The target is a DUF892 family protein from Flavobacterium sp., possibly just one domain of it: MITTKNNQPNQNKTDNSFQKHIESKNCNAFLDELIDIYNSEKNLNVTLPEMIKNAHDTETEKALTTHLKFTQEHIKRLEDFFVSINQPVN

The starting design is a 90-residue minibinder: MSKSILKILALIKEVLDFVLALLEILQSGDINFDEESIIRYFEKPDKEYEEILKEASPENQKIIKKYWDKQVKDVIKLIKELIKIQKEKK

Modelled complex:
């Protein structure tokens, strides 16, 4: 396929939008940093359940459970961003 | 799990919320920020980090510092790339 971008007919009239720039191949360093952040969040998503299981008190357990929820929300927001620029990470 | 570890997790979550919000706002339009604004943003989180570090045991200080340095370094690199992208748009 010549184009790898989705066809969105109603784009705002931005002549040089952030999204167009990111979809170009000139943003490798930006995408590398964003992927590093994403991988850190994915790793925390895997390790937090053990930390919760090993918590010694209810306050720690609740705090870590709340943090796991936020970690999962961050992962979703990052995955949505990558889809929006035609660079899905999975 | 000590209170200082939980506090640093919460602080890193707040910093990551900020970065994701910037990213999502940039997709929707036209926000300009510069290095001075970023330095100003980090004044409060940097002070909170130092207070968390001061309250922690020496053993936990090593863990907190390693975690903060890793996560904040990645976030700062990402923000610098975002500023570069903005300058290329003019």
């Amino acid at each position: 396929m010549i184009t790898t971008k989705n066809n969105q007919p109603n784009q705002n009239k931005t002549d040089n939008s952030f999204q167009k720039h990111i979809e170009s191949k000139n943003c490798n360093a930006f995408l590398d940093e964003l992927i590093d952040i994403y991988n850190s969040e994915k790793n925390l998503n895997v390790t937090l359940p053990e930390m919760i299981k090993n918590a010694h008190d209810t306050e720690t357990e609740k705090a870590l459970t709340t943090h796991l929820k936020f970690t999962q929300e961050h992962i979703k927001r990052l995955e949505d961003f990558f889809v929006s620029i035609n660079q899905p990470v999975n | 799990m000590s209170k200082s570890i939980l506090k640093i997790l919460a602080l890193i979550k707040e910093v990551l919320d900020f970065v994701l919000a910037l990213l999502e706002i940039l997709q929707s339009g036209d926000i300009n920020f510069d290095e001075e604004s970023i330095i100003r943003y980090f004044e409060k989180p940097d002070k909170e980090y130092e207070e968390i570090l001061k309250e922690a045991s020496p053993e936990n200080q090593k863990i907190i510092k390693k975690y903060w340095d890793k996560q904040v370094k990645d976030v700062i690199k990402l923000i610098k790339e975002l500023i570069k992208i903005q300058k290329e748009k003019k």

The site is mostly helical. The binder's first helix runs past target His67, Phe70, His74 and Arg77 toward Phe18 and Phe81, while its third helix covers target Phe30, Leu34 and Ile37 and reaches His21. Every structure and outcome here is a computed prediction, with no laboratory measurement behind it. Each variant is compared with the baseline, the best design up to that point.

## Variant 1

With K13D+Q27G+L78M+E81T, the predicted grip neither tightens nor loosens. Binder Asp13 adds a hydrogen bond to target His67, but Gly27 gives up the glutamine's contacts with target Phe18, Phe81 and Ser84. Binder Met78 loses target Ile37, Thr81 only grazes the surface, and the pose shifts. Gains and losses may cancel, and the starting design remains the baseline.

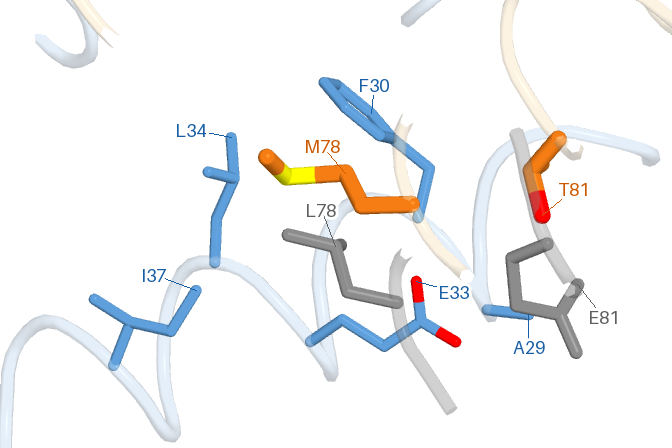
L78M+E81T beside target Phe30, Glu33, Leu34 and Ile37, with old side chains gray, new ones orange and target residues blue. Dashes in these pictures mark polar contacts in a single prediction; a bond that most other predictions lack is treated as absent in the text.

## Variant 2

L26M+Q27N is predicted to bind better than the baseline. Binder Met26 rests on target Phe18, as the leucine did. Asn27, one methylene shorter than glutamine, keeps the contacts with target Phe18, Phe81 and Ser84 and adds a hydrogen bond to Gln19. That bond is a plausible source of the gain, though neither change is tested alone. Both are carried forward.

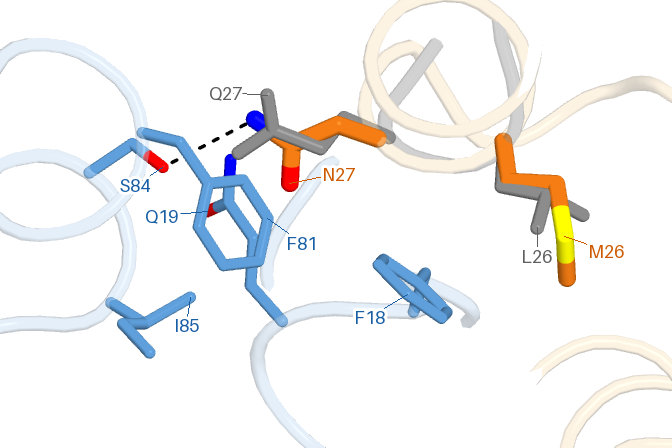
L26M+Q27N near target Phe18, Gln19, Phe81 and Ser84.

## Variant 3

M1P+N27F behaves as a weaker binder in the prediction. Binder Pro1 adds contacts with target Thr60 and Leu64. Phe27 reaches target Ile22 and Ile85, but its ring cannot keep the hydrogen bonds to Gln19 and Ser84, and binder Leu23 loses target Phe18. The extra nonpolar contact apparently fails to cover these losses, so the baseline stands.

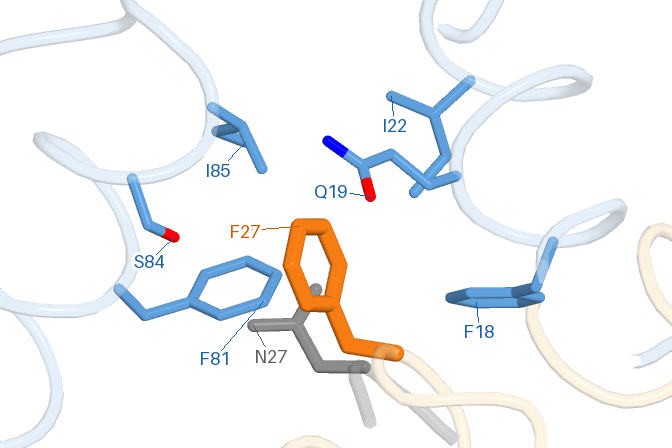
N27F among target Phe18, Gln19, Ile22, Phe81, Ser84 and Ile85.

## Variant 4

With M1L+L9Q+L16H+D17W, predicted binding drops sharply, and the changes are discarded. No reliable pose emerges, so only the old contacts can guide us. In the baseline, binder Leu9 lies on target His67, Leu16 on Glu41 and His74, and Asp17 pairs with His74 and Arg77. Making two leucines polar while replacing the acid with a bulky indole may disrupt too much of the first helix's binding face.

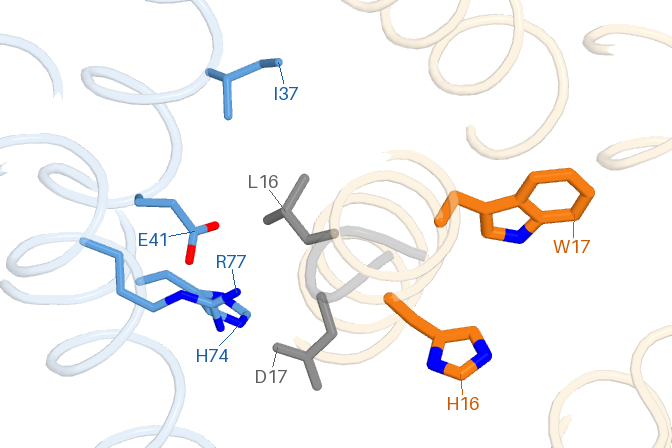
L16H+D17W, laid onto the earlier pose, near target Ile37, Glu41, His74 and Arg77.

## Variant 5

K89I tightens the predicted grip and joins the baseline. Near the end of the binder's third helix, the lysine's hydrogen bond to the backbone of target Asn16 disappears. Isoleucine keeps target Ser17 and Phe18 and adds His21, suggesting that a compact hydrophobe suits these rings better than a flexible cation. Contacts also rearrange at distant binder Leu6 and Leu9, so the benefit may not be wholly local.

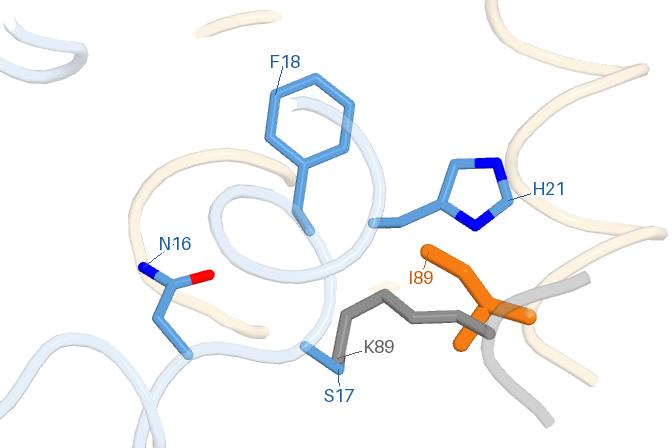
K89I beside target Asn16, Ser17, Phe18 and His21.

## Variant 6

Y67F comes out equivalent to the baseline in the prediction and is not kept. Binder Tyr67, in the third helix, touches target Leu44, Thr47 and Met51, whereas phenylalanine makes no lasting contact. That patch seems dispensable, although binder Leu16 regaining target Glu41 could help offset its loss.

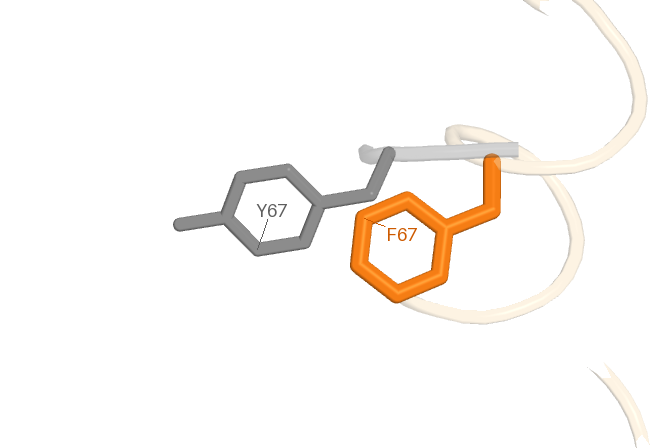
Y67F, with the old binder laid onto the new pose and no target residue close enough to draw.

## Variant 7

L6M+K13E+L78G+L82F is modelled as a much weaker binder and is set aside. Binder Gly78 has no side chain to replace the leucine against target Phe30, Leu34 and Ile37, and Phe82 leaves Phe30 for His21 and Cys27. Binder Glu13 hydrogen-bonds to target His67 and His74 but sits near the like charge of Glu41, while Met6 moves from target Glu59 to Ala63. The pose shifts. Lost hydrophobic packing and charge repulsion are both plausible causes.

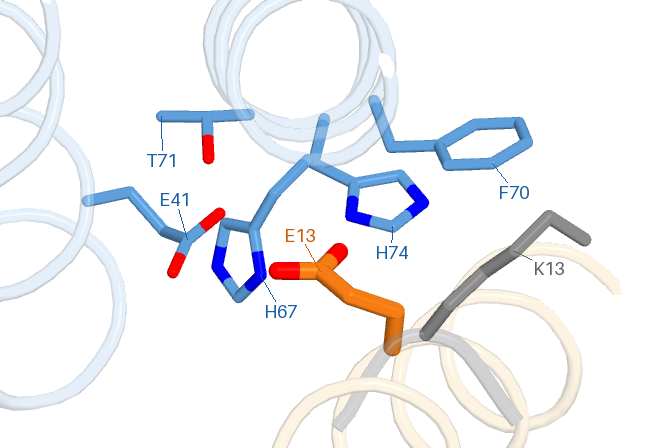
K13E among target Glu41, His67, Phe70 and His74.

## Variant 8

With A10D+K13D+D74L+L78P, predicted binding goes up, and all four changes enter the baseline. Binder Leu74 removes an acid from beside target Glu33 and Asp36, probably relieving repulsion, and lies against Asp36 and Ile37. Binder Asp13 hydrogen-bonds to target His67 and touches Phe70 and His74, without the close approach to Glu41 seen with glutamate. Proline usually strains a helix, yet binder Pro78 retains target Phe30, Leu34 and Ile37. Asp10 makes no stable contact. No single change can take the credit, and K13D also appears in the neutral variant 1.

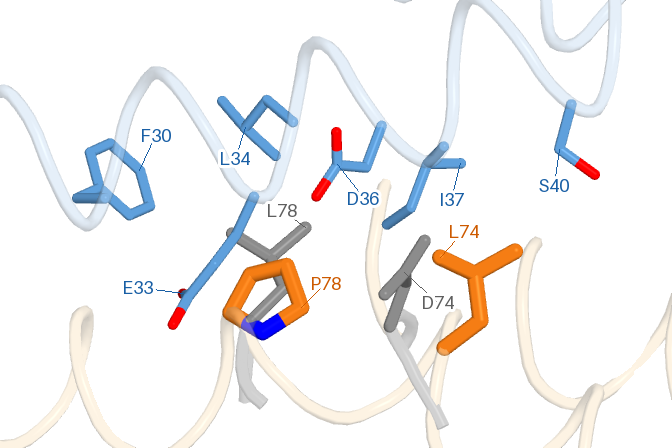
D74L+L78P against target Phe30, Glu33, Leu34, Asp36 and Ile37.

## Variant 9

E24L loosens the predicted grip drastically and is dropped. Binder Glu24 forms a salt bridge with target Arg77, while leucine finds no lasting partner. Contacts also vanish at binder Leu9, Asp13 and Pro78. Since this is a lone change, it argues that the charge pair helps hold the wider interface in place.

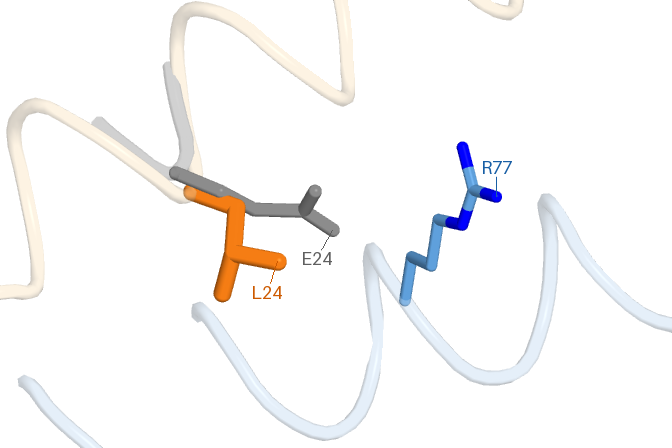
E24L beside target Arg77.

## Variant 10

A21D is computed to match the baseline and is not adopted. Binder Ala21 only brushes target Arg77; aspartate forms a salt bridge with it, while binder Asp17 loses its backbone hydrogen bond to that arginine. With Asp17 and Glu24 already serving it, a third acid seems redundant.

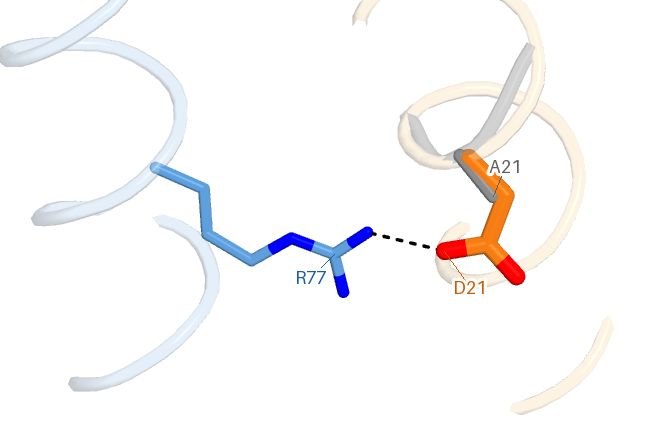
A21D beside target Arg77.

## Variant 11

V75F behaves like the baseline in the prediction and is left out. The larger side chain on the binder's third helix turns a glancing contact with target Ile37 into real packing, but binder Asp13 loses target His74. Binder Leu16, Leu74 and Pro78 already cover Ile37, perhaps leaving little to gain.

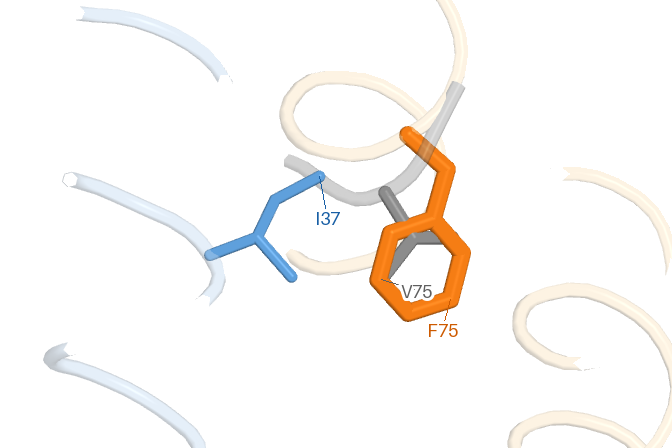
V75F next to target Ile37.

## Variant 12

With N27Y+I89T, predicted binding falls steeply, so the baseline holds. Binder Tyr27 makes new hydrogen bonds, including to target Glu23 and the Ser84 backbone, but replaces asparagine's side-chain bonds to Gln19 and Ser84. Binder Thr89 hydrogen-bonds to target Ser17 and loses His21. Either change could be responsible: an aromatic at 27 also accompanies the decline in variant 3, and threonine removes the isoleucine favored in variant 5.

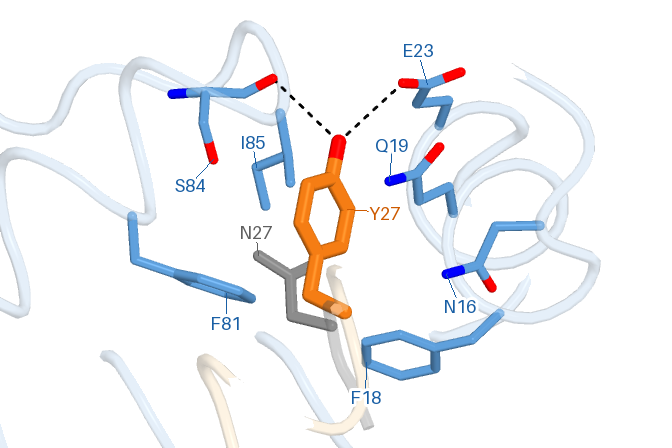
N27Y among target Asn16, Phe18, Gln19, Glu23, Phe81 and Ser84.

## Variant 13

L82N+I89A greatly loosens the predicted grip and is rejected. Binder Leu82 sits against target Phe18 and Phe30, whereas polar Asn82 merely skims Ser17 and Phe18. Ala89 loses target Ser17 and His21. The pose shifts, and a new salt bridge from binder Lys70 to target Asp36 does not rescue it. The third helix probably needs nonpolar bulk along this stretch.

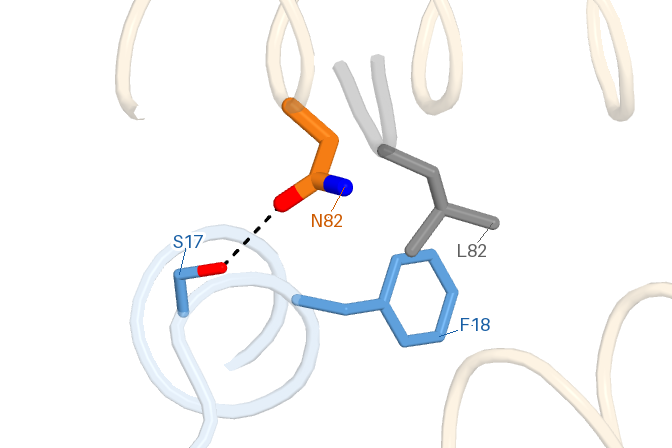
L82N near target Ser17 and Phe18, with the old binder laid onto the new pose.

## Variant 14

Q71E+L74Q is predicted to be on a par with the baseline, which stays. Binder residue 71 hardly reaches target Ser40 in either form. Gln74 keeps target Ile37 and hydrogen-bonds to the Asp36 backbone. If position 74 contributes in variant 8, losing the negative charge probably matters more than gaining a leucine.

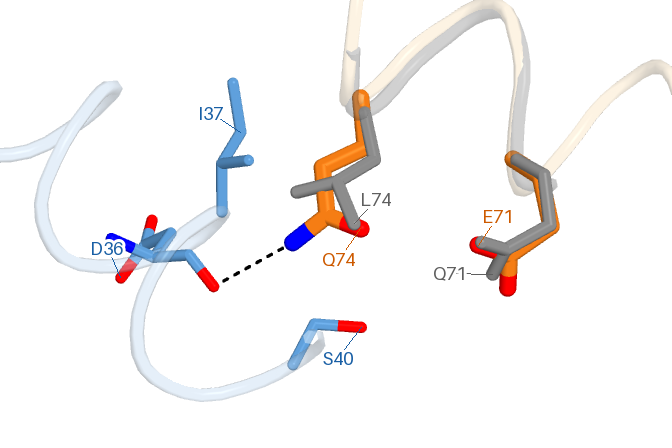
Q71E+L74Q near target Asp36, Ile37 and Ser40.

## Variant 15

L9R is modelled as an equivalent binder and is not retained. Binder Arg9 lies against target His67 as leucine does, presumably using its aliphatic stem, although Asp13 loses target Phe70. This first-helix position evidently tolerates a long charged side chain.

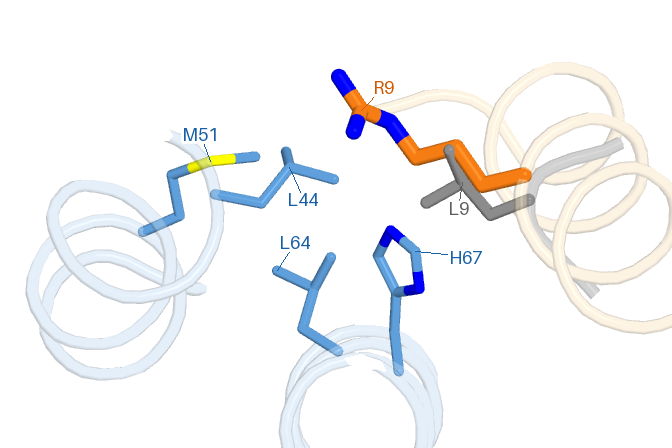
L9R near target Leu44, Met51, Leu64 and His67.

## Variant 16

With A21E+E81T, predicted binding goes down, and neither change is kept. Binder Glu21 barely reaches target Arg77. Thr81 replaces a like-charge approach to target Glu33 with a hydrogen bond, which looks favorable, so the local contacts do not explain the decline. Elsewhere, binder Asn27 loses its bond to target Gln19 and Leu23 loses Phe18, which may contribute.

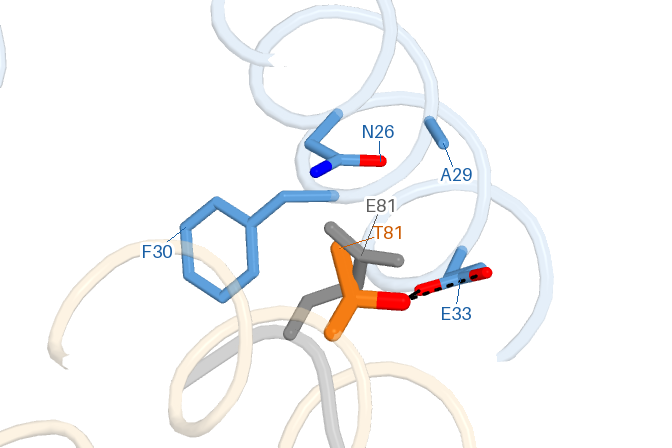
E81T near target Asn26, Ala29, Phe30 and Glu33, with the old binder laid onto the new pose.

## What the target wants

The best design is variant 8, carrying A10D+K13D+L26M+Q27N+D74L+L78P+K89I relative to the start. It is predicted to bind far better than the starting design, with a confidently modelled interface.

Its sequence is: MSKSILKILDLIDEVLDFVLALLEIMNSGDINFDEESIIRYFEKPDKEYEEILKEASPENQKIIKKYWDKQVKLVIKPIKELIKIQKEIK

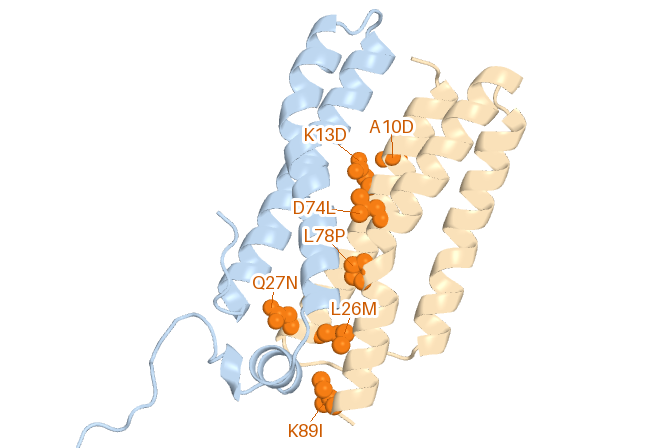
The whole final complex, with the target pale blue, the binder pale orange and side chains that differ from the start shown as orange spheres.

On the binder's first helix, the predictions favor acids facing target Arg77, most clearly Glu24, supported by Asp17. Binder Leu16, Leu20 and Leu23 supply the packing from target His74 to Phe18, though none is tested alone. A small amide at binder position 27 appears to suit target Gln19 and Ser84, and aspartate at 13 is compatible with target His67.

On the third helix, they favor nonpolar side chains at 78, 82 and 85 over target Phe30 and its neighbors, isoleucine at 89 against target His21, and probably an uncharged residue at 74 beside target Asp36. Extra contacts from binder positions 21 and 75 bring no predicted benefit, and 9 and 67 tolerate the single changes tried.

The clearest thing to avoid is losing binder Glu24. With less certainty, because they come in combinations, the predictions also disfavor aromatics at 27, glutamate at 13, glycine at 78, replacing Leu82, and shrinking Ile89.